The target is a PaaI family thioesterase from Lactobacillaceae.

Target sequence: MNLLELLNIEIMTSTPTKVLLQMPISSKHLQPFGLVHGGLNTVLAETAASIGANLKLASSQHAVGIDVQTHHLKTVTQGQGILYVCATPLSQTHSLQVWQAYTYLTPDTKTSFSTITLKNSHQSE

Starting binder sequence: GIEELSKMARKVFLDLEKKSTDQRLKDYANQVYHVLYYFAEDFKDDPEFLRIHREYIEAVKNRDVEKLKELLKEAKDLINN

Predicted structure:
């Protein structure tokens, strides 16, 4: 069972320039005091960026995250439904991609903002 | 056009979020809403996207969960081809 399956992270759509994921909130996402673990914002952000970044590339290449920075904006509790992420690119070059991502409860209620840098590499070299 | 539809969709969604305690209804409404929100610019001239937008507004006003489920499927199919 991979991490996305363990966390119940679902792909709503994925393209080379926009990725939407959702994570239905349940008790396994909570830290001991009943808040959703803030690190899950970062997991969602990096996952979404990695999916899109790899879709941009030819099958002989892959993108691997080399830096992630997350600003946590709002705490999340159990009972708030589903935590979403939308990731879009800021820069896509031959060697590097930079993506941005917001996590949110609704488009009007952002819970985090992240930047993600990925390195493009050839897979079979 | 799309600007007017986006404003109305946001208005009916925020009203639903404020007034409803039905989490299942709110989850389906939000799932459609964020697709409409994040793909509005990409699909602003697509007649099917505009239809889904208009029907979303009515479905939220009517609290019609089954219609929201249909619209979610249609929206996903449209943005994923």
């Amino acid at each position: 069972m991979n991490l996305l399956e363990l966390l119940n992270i679902e792909i709503m759509t994925s393209t080379p320039t926009k990725v939407l994921l959702q994570m239905p909130i349940s008790s396994k996402h909570l830290q001991p005091f009943g808040l959703v673990h803030g690190g899950l914002n970062t997991v969602l952000a990096e996952t979404a960026a990695s999916i899109g970044a790899n879709l941009k590339l030819a099958s002989s290449q892959h993108a691997v995250g080399i830096d992630v920075q997350t600003h946590h904006l709002k705490t999340v509790t159990q009972g708030q439904g589903i935590l979403y992420v939308c990731a879009t690119p800021l820069s896509q070059t031959h060697s590097l991609q930079v993506w941005q991502a917001y996590t949110y409860l609704t488009p009007d209620t952002k819970t985090s903002f992240s930047t993600i840098t990925l390195k493009n590499s050839h897979q079979s070299e | 056009g799309i600007e007017e539809l986006s404003k109305m969709a946001r208005k009916v969604f925020l009203d639903l979020e404020k007034k409803s305690t039905d989490q299942r209804l709110k989850d389906y409404a939000n799932q459609v809403y964020h697709v409409l929100y994040y793909f509005a610019e990409d699909f602003k001239d697509d007649p099917e996207f505009l239809r889904i937008h208009r029907e979303y507004i009515e479905a939220v006003k009517n609290r019609d969960v089954e219609k929201l489920k249909e619209l979610l499927k249609e929206a996903k199919d449209l943005i994923n081809n």

All structures here are models, and the effects on binding are estimates drawn from them, untested by experiment.

## Position 23

What does Q23T do in the binder's second helix? It is predicted to be helpful, and this design becomes the parent sequence. Neither Gln23 nor Thr23 keeps a steady contact with the target, so the contacts leave the gain unexplained.

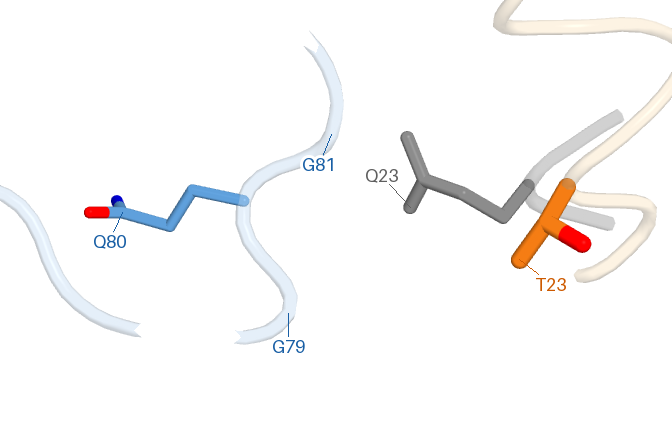
Q23T near target Gly79, Gln80 and Gly81, with the old side chain gray, the new one orange and target residues blue. These views use one predicted model apiece and draw its polar contacts as dashes; the text goes by what most predictions agree on, which may be fewer bonds.

## Position 14

How does L14F fare in the first helix? The mutation is predicted to be harmful and is dropped. Leu14 only grazes target Asp108, while Phe14 makes no lasting contact. Binder Tyr37 also leaves target Tyr104, so the larger ring may act indirectly.

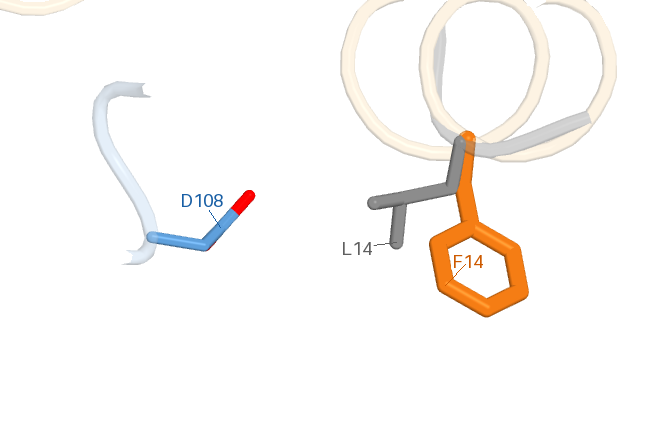
L14F beside target Asp108.

## Positions 34, 76 and 80

What happens with H34M+K76W+N80H, spanning the second and fourth helices? This combination is predicted to be harmful, so the parent sequence stays. Met34 keeps the histidine's contacts with target Tyr84, Tyr104, Thr106 and Pro107 and adds Leu20, but loses the hydrogen bond to the Leu105 backbone. Trp76 bonds to the backbone of target Met12 and touches Thr13, where Lys76 simply rested on Met12. His80 trades the asparagine's hydrogen bonds to target Met12 and Thr13 for one to the Ser14 backbone. No single mutation can be blamed.

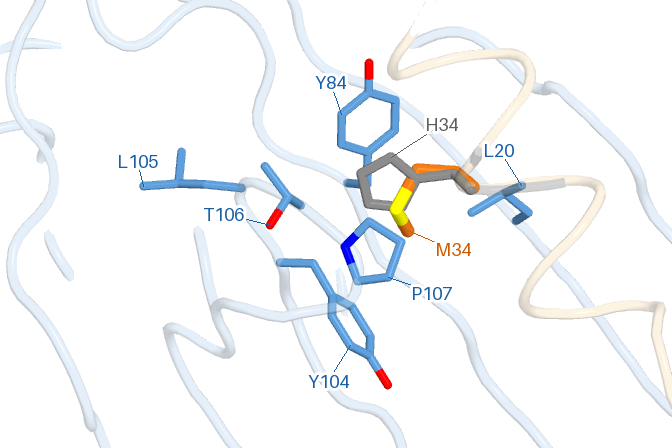
H34M among target Leu20, Tyr84, Tyr104, Leu105, Thr106 and Pro107.

## Position 35

Does V35I, in the second helix, make a difference? It is predicted to be harmless, with no clear gain, and is not kept. Val35 brushes target Met12 and Leu20, whereas the longer Ile35 settles against Met12. That extra nonpolar contact apparently adds little.

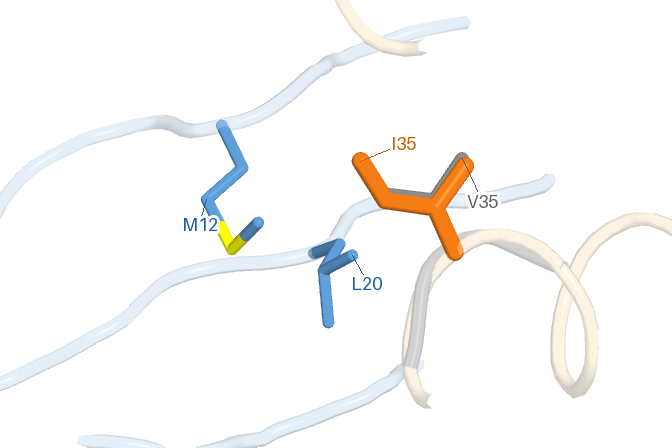
V35I with target Met12 and Leu20.

## Positions 30, 72 and 80

And N30D+L72F+N80K, in the second and fourth helices? The set is predicted to be very harmful and is discarded. Asn30 touches target Thr106 and hydrogen-bonds to the Leu105 backbone, but Asp30 bonds to Tyr84 instead. Phe72 leans on target Met12, which Leu72 hardly reached, and Lys80 gives up the asparagine's hold on Met12 and Thr13. Elsewhere, binder Gln31 gains a bond to target Gln22, but binder Tyr33 loses its bond to Asp108, and binder His34 and Tyr37 leave Tyr104. The cost cannot be divided among the mutations.

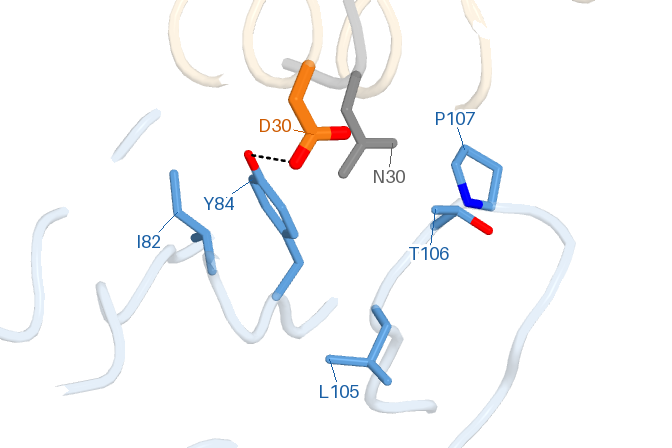
N30D near target Ile82, Tyr84, Leu105, Thr106 and Pro107.

## Position 37

What comes of Y37M in the second helix? This design is predicted to be very harmful and goes no further. Tyr37 lies against target Tyr104 and Pro107, while Met37 reaches only Pro107. Binder Asn80 also loses its hydrogen bond to target Thr13. A flat ring may support this region better than a flexible chain.

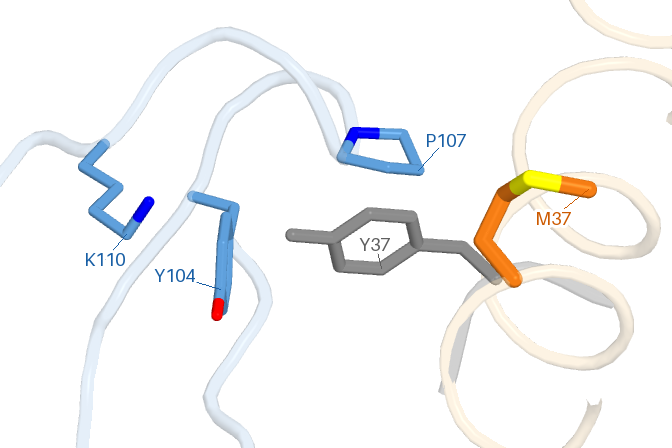
Y37M with target Tyr104, Pro107 and Lys110.

## Positions 34, 47 and 76

What about H34S+P47E+K76M, across the second, third and fourth helices? Together they are predicted to be helpful, and all join Q23T in the parent sequence. Ser34 replaces the histidine's broad contacts and Leu105 backbone bond with a hydrogen bond to target Tyr104. Position 47 has no steady target contact before or after. Met76 rests on target Met12 as Lys76 did, but without a charge beside that nonpolar residue.

Nearby, binder Gln31 bonds to target Gln22, and binder Tyr38 and Phe39 gain contact with target Pro107 and Leu20, respectively, though binder Tyr37 leaves Tyr104. The small serine may let its neighbors settle closer, but the credit belongs to the whole set.

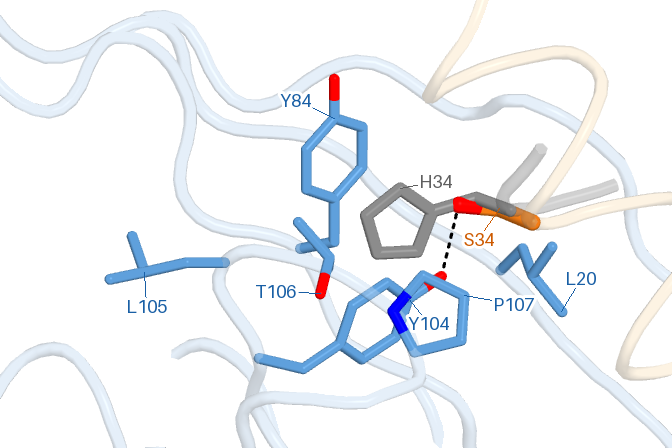
H34S among target Leu20, Tyr84, Tyr104, Leu105, Thr106 and Pro107.

## Position 33

Where does Y33I, in the second helix, lead? It is predicted to be very harmful, and Tyr33 stays. Both side chains touch target Pro107, but only tyrosine has a hydroxyl to bond with Asp108. Binder Tyr38 loses Pro107 as well. Nonpolar contact alone seems insufficient here.

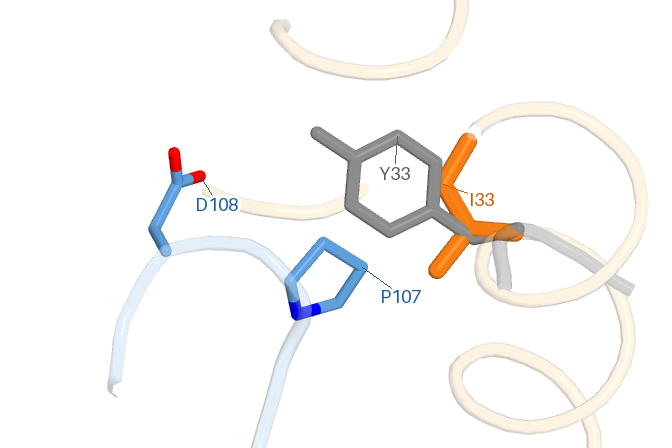
Y33I beside target Pro107 and Asp108.

## Position 80

What is the effect of N80I in the fourth helix? The swap is predicted to be harmless, changing little, and is not adopted. Asn80 hydrogen-bonds to target Thr13, while Ile80 merely skims Thr13 and Ser14. This bond therefore appears dispensable.

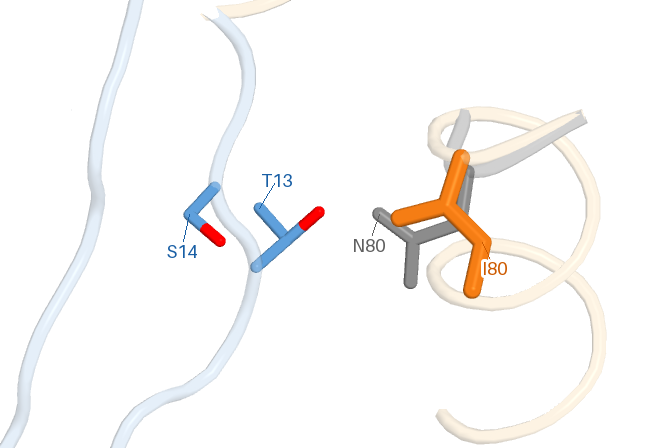
N80I with target Thr13 and Ser14.

## Position 30

How does the second helix take N30E? The mutation is predicted to be very harmful and is set aside. Asn30 nestles against target Tyr84 and Thr106 and bonds to the Leu105 backbone, but with Glu30 the binder cannot be placed reliably. Asparagine's amide can donate a hydrogen bond to a backbone carbonyl and a carboxylate cannot, which may also explain why Asp30 lost that bond.

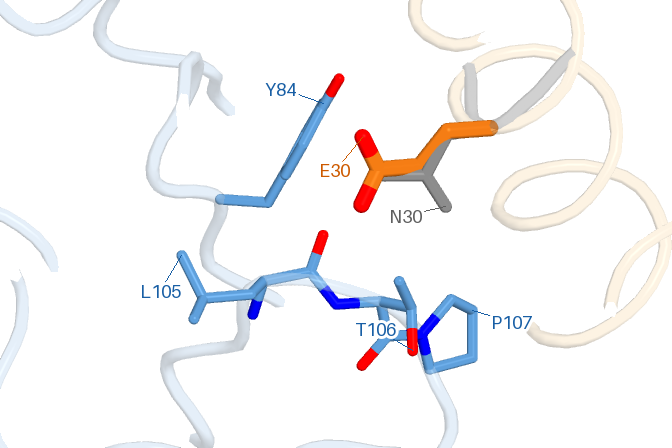
N30E laid onto the earlier design's pose, near target Tyr84, Leu105, Thr106 and Pro107.

## Positions 35, 37 and 79

What follows from V35K+Y37F+I79S, in the second and fourth helices? The trio is predicted to be harmful, leaving the parent sequence unchanged. Lys35 hydrogen-bonds to target Thr13 and the Met12 backbone, where Val35 made only glancing contacts. Phe37 keeps the tyrosine's contact with target Pro107. Ser79 bonds to target Thr13, which Ile79 pressed against. The new bonds may not repay the cost of taking polar groups out of water, though no mutation is isolated.

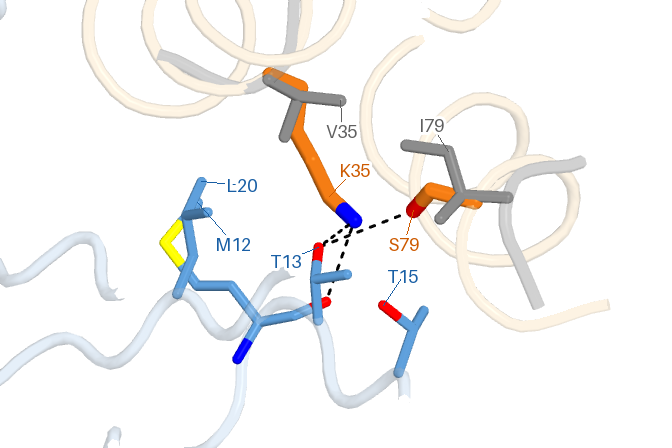
V35K and I79S with target Met12, Thr13, Thr15 and Leu20.

## Position 39

What does F39L bring to the second helix? It is predicted to be harmful and is not retained. Phe39 spans Thr13, Lys18 and Leu20 on the target's strands. Leu39 misses Thr13, and binder Ser34 loses its bond to target Tyr104. Leucine is probably too small to cover this patch.

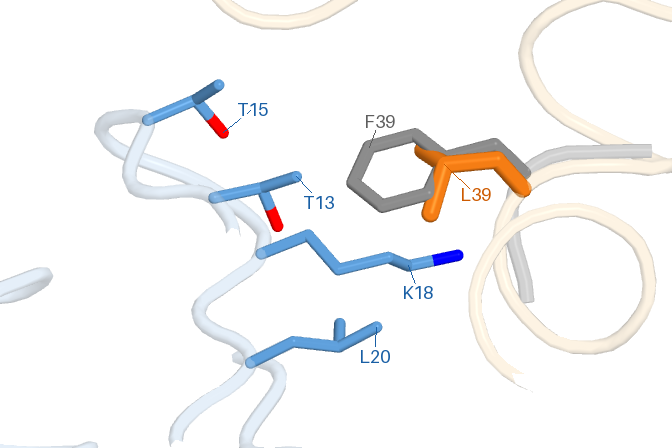
F39L with target Thr13, Thr15, Lys18 and Leu20.

## Positions 30, 34 and 39

How does N30F+S34Y+F39N play out, all within the second helix? This design is predicted to be very harmful, so none of it is kept. The model finds no dependable binding arrangement. The mutations remove the groups that bonded to target Leu105 and Tyr104, along with the ring over Thr13, Lys18 and Leu20. Any of these losses, or crowding by the new rings, could be responsible.

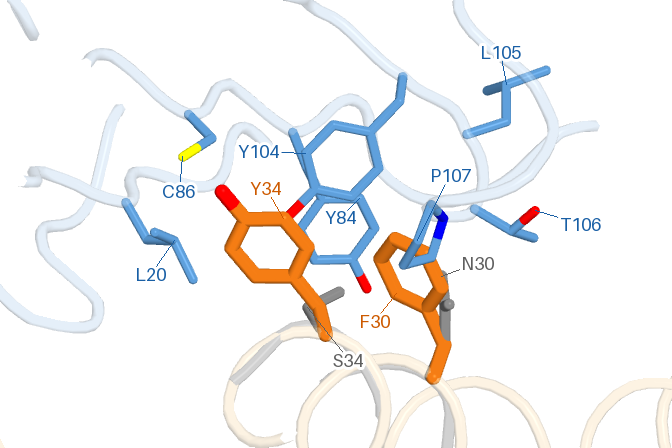
N30F and S34Y laid onto the earlier design's pose, among target Leu20, Tyr84, Cys86 and Tyr104 through Pro107.

## Position 39 again

And what of F39Y? It is predicted to be helpful and enters the parent sequence. Tyr39 preserves the phenylalanine's contacts with target Thr13, Lys18 and Leu20, and adds hydrogen bonds to Thr13 and the Lys18 backbone. The gain likely comes from supplying a hydroxyl while keeping the ring that leucine lacked.

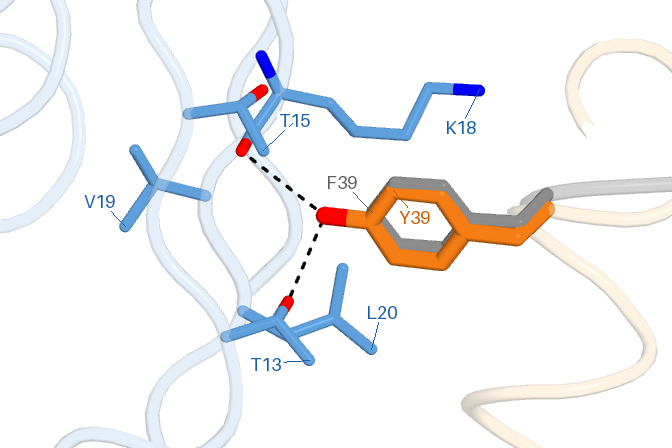
F39Y with target Thr13, Thr15, Lys18, Val19 and Leu20.

## Positions 10, 35 and 37

What results from R10L+V35F+Y37M, in the first and second helices? The combination is predicted to be very harmful and is abandoned. No trustworthy pose emerges. Leu10 cannot form the arginine's salt bridge with target Asp108, Phe35 adds bulk where valine brushed Met12 and Leu20, and Met37 removes a ring from Pro107. Y37M was already costly alone in an earlier parent sequence, so the other mutations' share is uncertain.

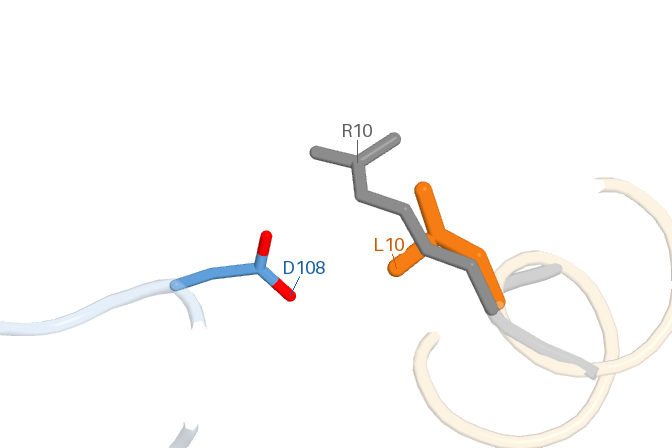
R10L laid onto the earlier design's pose, beside target Asp108.

## Position 79

How does I79F sit in the fourth helix? It is predicted to be harmful, and Ile79 remains. Phe79 still touches target Thr13, and its backbone gains a hydrogen bond with that of Ser14. These contacts do not account for the decline.

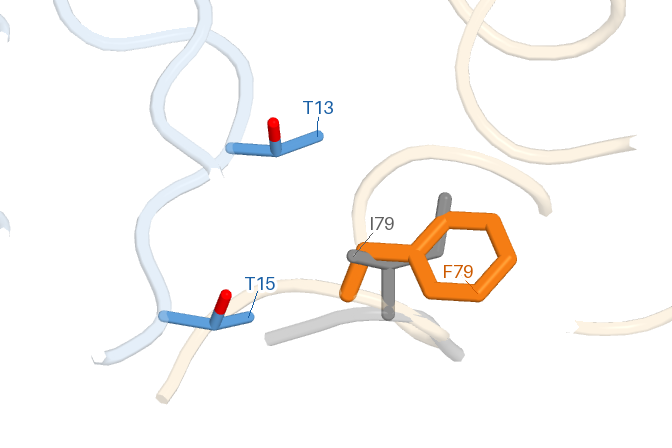
I79F with target Thr13 and Thr15.

## Positions 37, 39 and 79

What does Y37R+Y39I+I79V do, in the second and fourth helices? The set is predicted to be very harmful and is not carried forward. The binder's placement becomes uncertain. Arg37 puts a charge where a ring met target Pro107, Ile39 lacks the ring and hydroxyl that engaged Thr13 and Lys18, and Val79 shortens a side chain touching Thr13. Their separate effects are unknown.

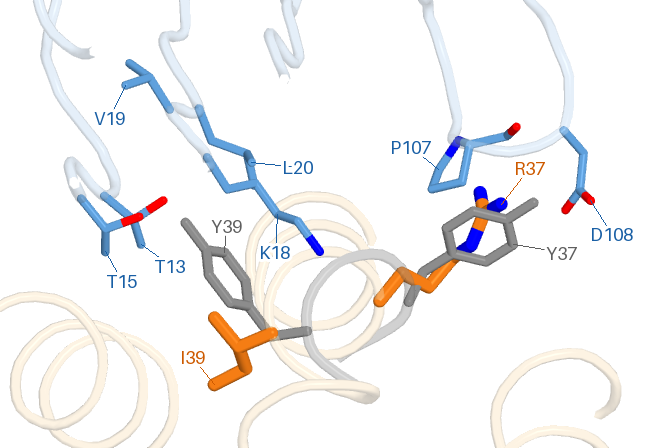
Y39I and Y37R laid onto the earlier design's pose, near target Thr13, Thr15, Lys18, Val19, Leu20, Pro107 and Asp108.

## What the target wants

The best design carries Q23T+H34S+F39Y+P47E+K76M. It is predicted to bind far better than the starting binder, with a confidently modeled interface.

Its sequence is: GIEELSKMARKVFLDLEKKSTDTRLKDYANQVYSVLYYYAEDFKDDEEFLRIHREYIEAVKNRDVEKLKELLKEAMDLINN

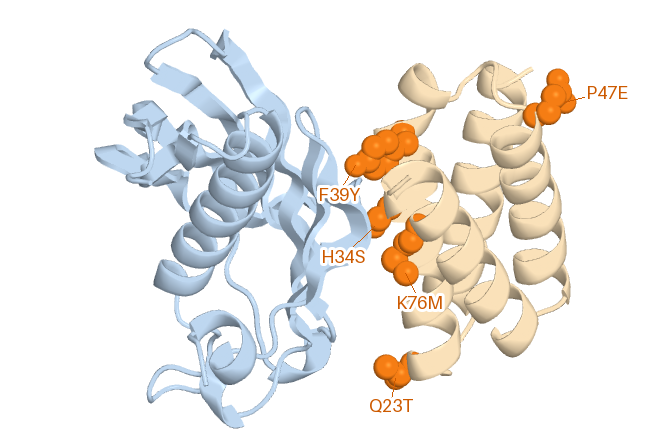
The final complex, with the target pale blue, the binder pale orange and side chains that differ from the start as orange spheres.

The predictions favor an interface carried by the binder's second helix, laid across the target's strands and the Pro107–Asp108 loop. They favor asparagine at binder position 30 for the target's Leu105 backbone, tyrosine at 33 for Pro107 and Asp108, and tyrosine at 37 against Pro107. At 39, tyrosine beats phenylalanine, which beats leucine, suggesting that the target's Thr13 and Lys18 region suits a ring with a hydroxyl.

A small polar Ser34 facing target Tyr104 and a nonpolar Met76 against Met12 are favored only as part of a set. Binder Arg10 and Asp42 form salt bridges with target Asp108 and Lys18, and binder Tyr38 covers Leu20, Cys86, Tyr104 and Pro107, although none is tested alone. Binder positions 35 and 80 tolerate isoleucine.

The predictions argue against an acidic side chain at binder position 30, nonaromatic replacements at 33, 37 or 39, and phenylalanine at 14 or 79. They favor new hydrogen bonds most clearly where the existing packing is preserved.